Scientist: What surface does this minibinder cover? The target is a bacterial winged helix-turn-helix domain-containing protein.

Target sequence: MAQARIKLVPHLSYEELTQRYRACRDAKERSRWQAIWLLSRPTKPPSAEQVAEVIGFTPDWVRKLVHRYNEHGPDGLVDRHRANPGGQKPILNLEQQTELLQLLQAPPPDGGLWSGPKVARWIEQVTGKKISSVTGWNYLRKFESQLPQPRPRHRPATSSQSA

Starting binder: SDLTQAEREERFEREMRRIAGDMSEAEFEQAYDAMMDAFHRALHRVKEEQGEDPDPDDVIELARKGAEQYRDVLAGFSDEQLDEVFRAMRGLL

In silico complex, binder last:
Amino acid sequence: MAQARIKLVPHLSYEELTQRYRACRDAKERSRWQAIWLLSRPTKPPSAEQVAEVIGFTPDWVRKLVHRYNEHGPDGLVDRHRANPGGQKPILNLEQQTELLQLLQAPPPDGGLWSGPKVARWIEQVTGKKISSVTGWNYLRKFESQLPQPRPRHRPATSSQSA
Amino acid sequence: SDLTQAEREERFEREMRRIAGDMSEAEFEQAYDAMMDAFHRALHRVKEEQGEDPDPDDVIELARKGAEQYRDVLAGFSDEQLDEVFRAMRGLL
């Protein structure tokens, strides 16, 4: 096992990391925030080996994570596959993201096609937080590969005449 | 300028509403959603090639092409009105 002297670059303060860890609801992402948060302690920060033991991962996993955080900052810890709109803090928890994915399987209730604004309005309804339509579009794009029929692009006029 | 993205979106919606005139609220909302979708897809695609400082002309040109898929939704706008909407769309950038 490598003797890593990886120093944690202070992209975020200990207080900011505490907030990120406490706010994160995704289990995999939360473990990444937990690791960096523990390493950032102002007094007697633990070793990579100690952190790995606490969170149930290998020391190599922790060292690779630190390298990614140092190189990319907070963005290196989030799962970009999930289209986390607005950057580091997910607005929707996993349960809400699952609900959104299910909703997107059918056309919108008011007709037309799903869009950034429609998703943003739904997010505001379920969270109480007003967000931009670009944030809503990032969620739509995140789930685009998981939809059985992505929004029509090939025959919009021909398809709509059968409805 | 100093506007937030939300403020830019509100400004664009107001301009598009002014251009639309007497269009029903339901028809306008569908058209607005279509325009924002065309814009977001264009912006994303141009950023993939040009990075975080995309050329506004390229974004608007691609958004105009992408909006063709929403022709039925946008049918309440004349060509002149659509030209005016795409000019206003630059305010999102």
């Amino acid at each position: 096992m490598a003797q890593a002297r990886i120093k944690l670059v202070p992209h975020l303060s200990y207080e900011e990391l505490t907030q990120r860890y406490r706010a994160c609801r995704d289990a995999k992402e939360r473990s990444r925030w937990q690791a960096i948060w523990l390493l950032s302690r102002p007094t007697k920060p633990p070793s990579a080996e100690q952190v790995a033991e606490v969170i149930g991962f290998t020391p190599d996993w922790v060292r690779k994570l630190v390298h990614r955080y140092n190189e990319h900052g907070p963005d290196g810890l989030v799962d970009r596959h999930r289209a986390n709109p607005g950057g580091q803090k997910p607005i929707l928890n996993l349960e809400q993201q699952t609900e959104l994915l299910q909703l997107l399987q059918a056309p919108p209730p008011d007709g037309g096609l799903w869009s950034g604004p429609k998703v943003a309005r739904w997010i505001e309804q379920v969270t109480g937080k007003k967000i931009s339509s670009v944030t809503g579009w990032n969620y739509l794009r995140k789930f685009e590969s998981q939809l059985p029929q992505p929004r029509p692009r090939h025959r919009p006029a021909t398809s709509s005449q059968s409805a | 300028s100093d506007l937030t993205q939300a403020e830019r979106e509100e400004r664009f919606e107001r301009e598009m509403r002014r251009i639309a005139g007497d269009m029903s609220e339901a028809e306008f909302e569908q058209a607005y959603d279509a325009m924002m979708d065309a814009f977001h897809r264009a912006l994303h695609r141009v950023k993939e090639e040009q990075g975080e400082d995309p050329d506004p002309d390229d974004v608007i040109e691609l958004a105009r092409k992408g909006a063709e898929q929403y022709r039925d939704v946008l049918a309440g706008f004349s060509d002149e009105q659509l030209d005016e909407v795409f000019r206003a769309m630059r305010g999102l950038l």

Colleague: It covers target loop residues L113 and S115 and nearby helical positions, including P117, R121, S133, W137, R141 and E144, so the surface mixes nonpolar, polar and charged groups. The binder meets it mainly with helix 2. All structures and binding effects here are computed predictions, not laboratory measurements.

Scientist: Call the best design so far the template. What does R45W/Y70Q do to the starting binder?

Colleague: R45, in helix 2, has no lasting target contact, while Y70, in helix 3, rests against target L113. The mutant ranks lower and has no reliable placement on the target. Losing the ring at 70 may matter, but so may the bulky W45.

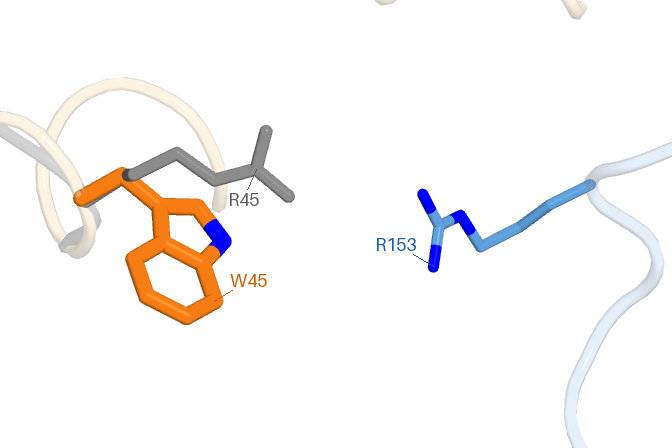
R45W near target R153, with the old side chain gray, the new one orange and target residues blue. Here and below, any dashes link polar atoms that lie close in one sampled model; the text counts only contacts that most of the models share.

Scientist: And H40T/D72V?

Colleague: H40, in helix 2, lies against target S133, V134 and W137; D72, in helix 3, makes no consistent contact. This pair is expected to hurt, and its bound arrangement is uncertain. Both new residues are beta-branched, which might strain their helices.

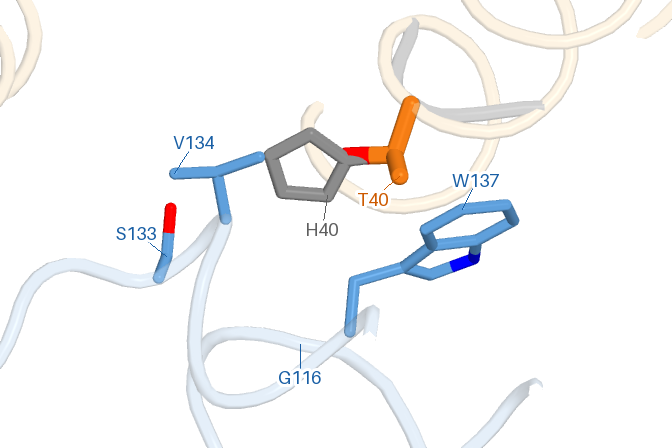
H40T beside target G116, S133, V134 and W137.

Scientist: What about H40Q/H44Y?

Colleague: This replaces the same H40 along with H44, which sits a helical turn away against target W137 and R141. The mutant ranks higher and becomes the template. Q40 hydrogen-bonds to target S133 and touches W137, while Y44 keeps the histidine's partners and adds a hydrogen bond to R141. Binder D37 also reaches target L113. Adding hydrogen bonds while still covering the tryptophan probably helps, though neither change can take the credit alone.

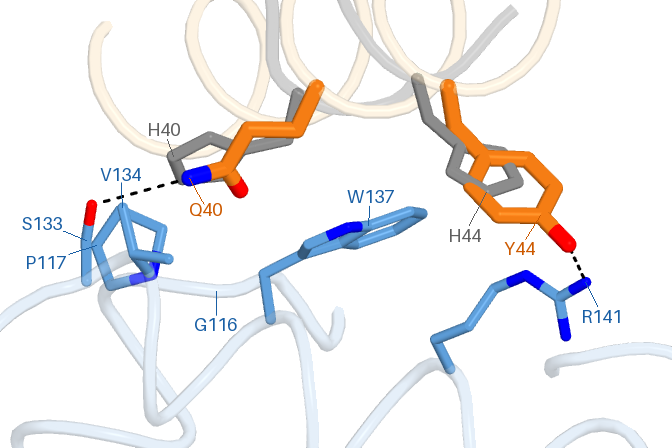
H40Q/H44Y with target G116, P117, S133, V134, W137 and R141.

Scientist: How does D2G/T4S fare?

Colleague: Both positions lie in the binder's opening loop, without a regular target partner. The ranking is essentially unchanged, so the template stays. The binder shifts, but neither new residue engages the target, which may explain the indifference.

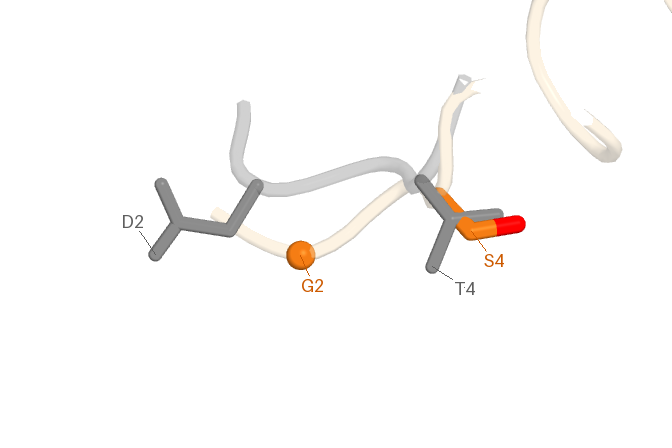
D2G/T4S, with no target residue close enough to draw.

Scientist: What happens with A34V/Q40S?

Colleague: In helix 2, A34 grazes target L113, and Q40 contacts target S133 and W137. The mutant is predicted to bind about as well, and is not kept. V34 has no steady partner, and S40 touches W137 without the bond to S133. As the binder moves, its D37 hydrogen-bonds to W137 and its F39 meets target V134. Meanwhile binder D37 and Y70 leave L113, and binder R41 loses its salt bridge to target E144. Gains and losses may cancel.

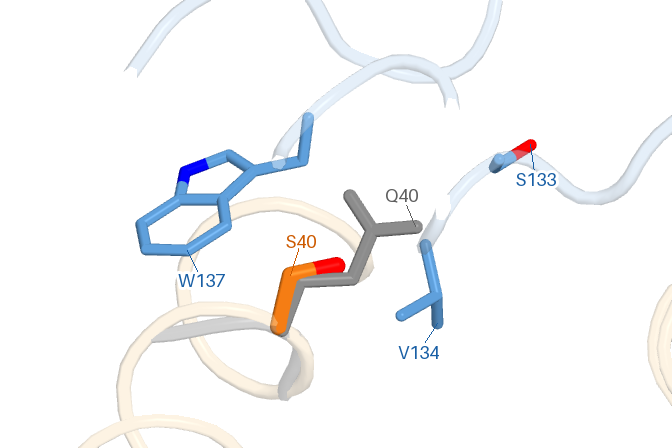
Q40S beside target S133, V134 and W137.

Scientist: And E29N/D72P?

Colleague: E29, in helix 2, forms a salt bridge with target R121 but sits near the negative target D110. D72 just brushes target P156. The pair is computed to be strongly unfavorable, with no dependable bound structure. Proline may disrupt helix 3, although its effect cannot be separated from that of N29.

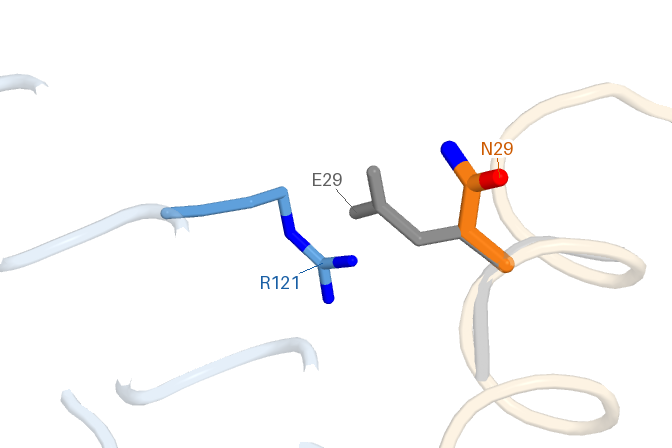
E29N next to target R121.

Scientist: What does R41Q/Y70W do?

Colleague: R41, in helix 2, lies against target W137 and the like-charged R151, and pairs with E144. Y70 touches target L113 and hydrogen-bonds to R151. This mutant ranks far lower and cannot be placed with confidence. Glutamine gives up the charge, and tryptophan adds bulk while dropping the hydroxyl; either could be costly.

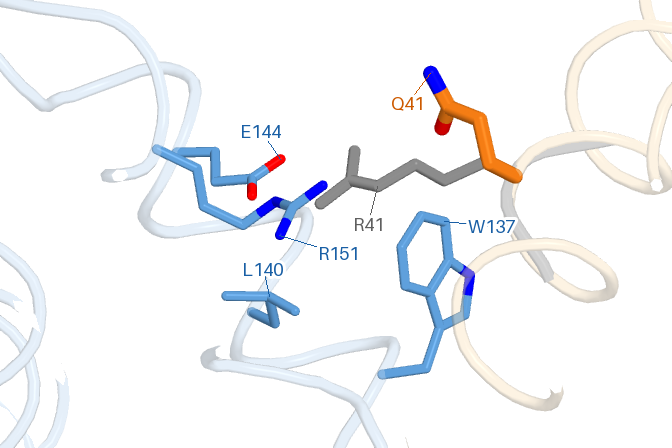
R41Q among target W137, L140, E144 and R151.

Scientist: How about E29M/Q30T?

Colleague: E29 has that mixed setting between target R121 and D110, and its neighbor Q30 rests on target G112. The mutant is predicted to bind far better and becomes the template. M29 only skims R121, and T30 stays on G112. The binder resettles: its D33 gains contact with target L113 and a hydrogen bond to S115 but loses a salt bridge to K118. Binder D37 moves from L113 to S115, and binder Q5 leaves target V134. Removing repulsion from D110 may let helix 2 fit this loop better, but T30 could contribute too.

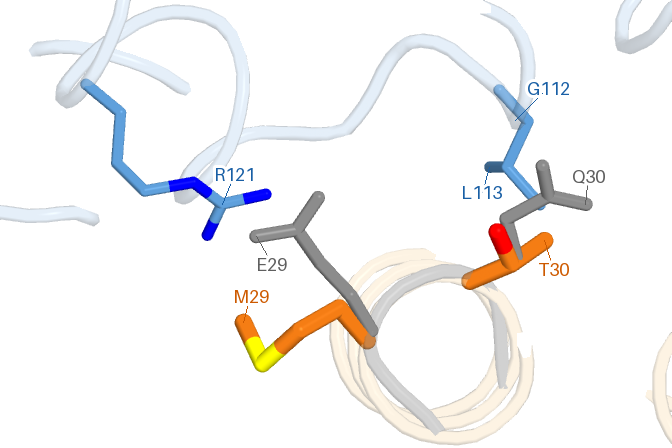
E29M/Q30T with target G112, L113 and R121.

Scientist: What comes of M36A/K47E?

Colleague: Both are in helix 2, where M36 covers target P117 and K47 has no persistent partner. The pair is expected to hurt greatly. A36 still touches P117, and E47 forms a salt bridge with target R80. In the shifted complex, binder D33 regains target K118, but binder D37 leaves S115 and binder V73 leaves L113. The new charge pairs apparently cannot make up for a smaller side chain and the lost packing.

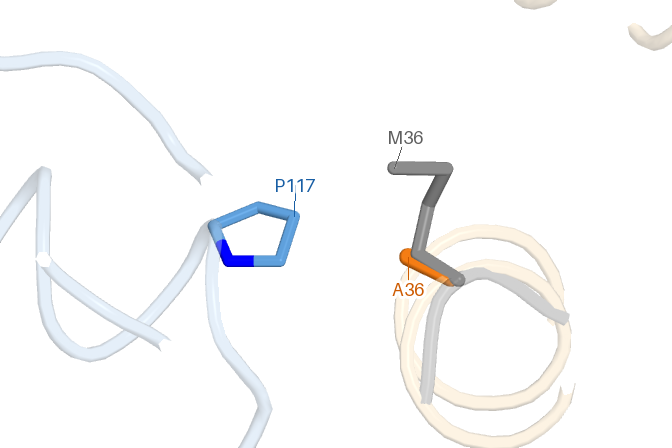
M36A against target P117.

Scientist: And R41Q/Y44E?

Colleague: Both old residues lean on target W137. R41 also pairs with target E144, and Y44 touches target R141. The mutant ranks much lower, with no trustworthy placement. Glutamate might in principle attract R141, but losing the ring, the bridge to E144, or both probably matters more.

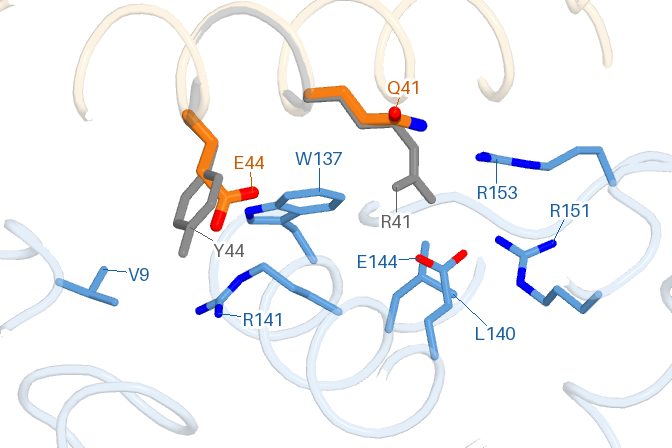
R41Q/Y44E near target W137, L140, R141, E144, R151 and R153.

Scientist: What about M36L/Y44K?

Colleague: M36 sits on target P117, and Y44 on target W137 and R141. Predicted binding is far worse, and the new contacts are unresolved. Lysine would bring a positive charge toward R141, while branched leucine may fit P117 less well than flexible methionine.

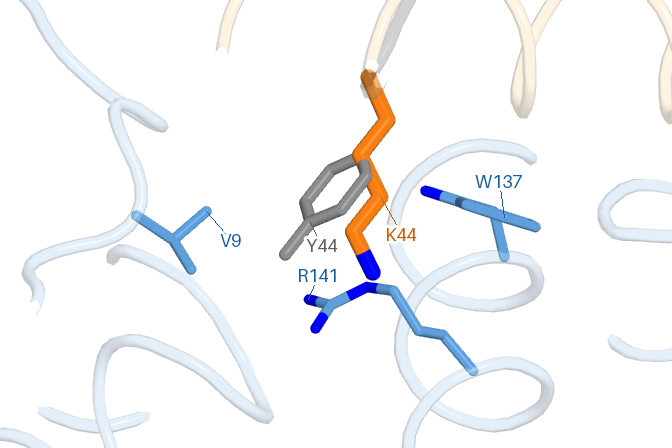
Y44K beside target V9, W137 and R141.

Scientist: How does E48R/E52D compare?

Colleague: E48, in helix 2, has no stable contact. E52, in a loop, touches target P10 near the like-charged E16. The result is computed to be about neutral, and the template stands. Neither new residue holds a target contact. Losing both a contact and a repulsion may balance out, or this edge may simply matter little.

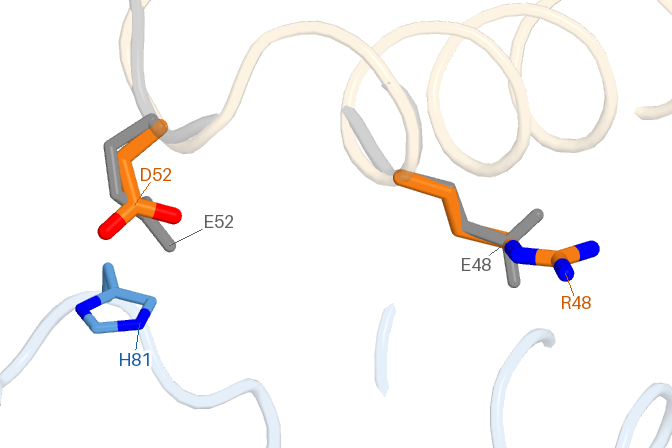
E48R/E52D with target H81.

Scientist: And D37G/Y70F?

Colleague: D37, in helix 2, touches target S115 and forms a salt bridge with R153. Y70 lies against target L113 and R153, hydrogen-bonding to the latter. The changes are computed to be highly unfavorable, leaving the binder's position uncertain. Both remove a polar partner of R153, which is a plausible cause, and glycine may also loosen the helix.

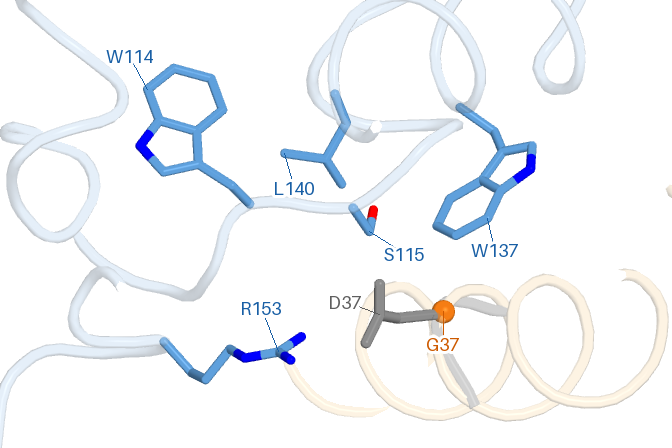
D37G among target W114, S115, W137, L140 and R153.

Scientist: What does D33S/Y44G do?

Colleague: D33, in helix 2, touches target L113, hydrogen-bonds to S115 and pairs with R121. Y44 covers target W137 and R141. This mutant ranks far below the template, and no convincing complex emerges. Serine cannot form the salt bridge, and glycine offers no side chain for packing, so either could be responsible.

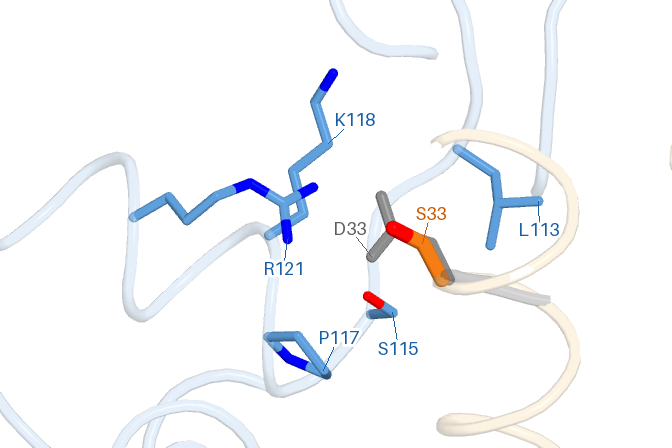
D33S with target L113, S115, P117, K118 and R121.

Scientist: And E9R/Q40A?

Colleague: E9, in helix 1, and Q40 both hydrogen-bond to target S133, and Q40 also touches W137. The mutant is predicted to bind much worse, with no clear placement. The mutant carrying S40 tolerated losing that position's bond to S133, so the charge reversal at 9, or disturbing both partners together, may be the problem.

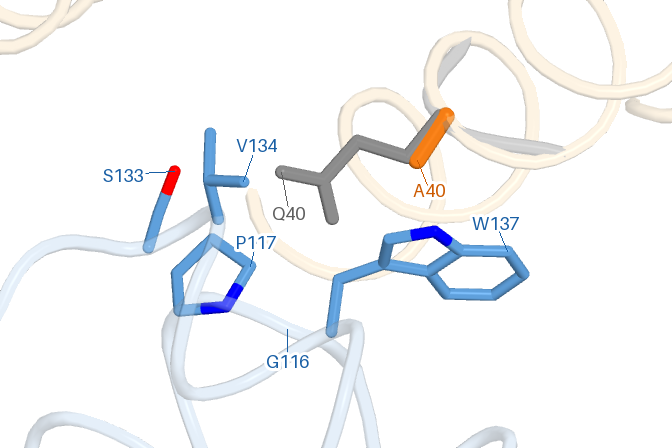
Q40A near target G116, P117, S133, V134 and W137.

Scientist: Which design comes out best overall?

Colleague: The one carrying E29M/Q30T/H40Q/H44Y. It ranks far above the start, and its interface is predicted with confidence.

Final sequence: SDLTQAEREERFEREMRRIAGDMSEAEFMTAYDAMMDAFQRALYRVKEEQGEDPDPDDVIELARKGAEQYRDVLAGFSDEQLDEVFRAMRGLL

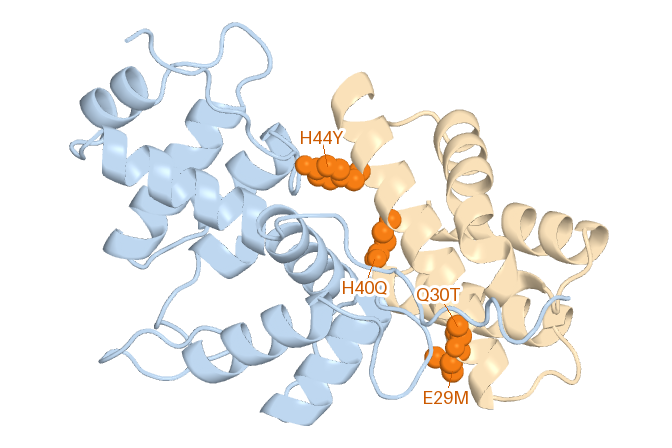
The whole final complex, with the target pale blue, the binder pale orange and the side chains that differ from the start as orange spheres.

Scientist: So what does this target want from a binder?

Colleague: The predictions favor a helix 2 that covers target P117 with Y32 and M36, and target W137 with Q40, R41 and an aromatic Y44. They favor matched charges too: acidic binder D33 and D37 facing target R121 and R153, and basic binder R41 facing target E144. Near target D110 and G112, the uncharged binder pair M29 and T30 is preferred, even at the price of a salt bridge. From the other helices, binder E9 bonds to target S133, Y70 and V73 cover target L113, and Y70 also bonds to R153.

The predictions tolerate the changes tried at binder positions 2, 4, 48 and 52, and serine at 40 alongside V34. They disfavor mutants that remove the ring at 44, replace M36 or Y70, alter the charges at 9, 33, 37 or 41, or put glycine or proline into helices. Because the changes all come in pairs, each single-position preference remains an inference.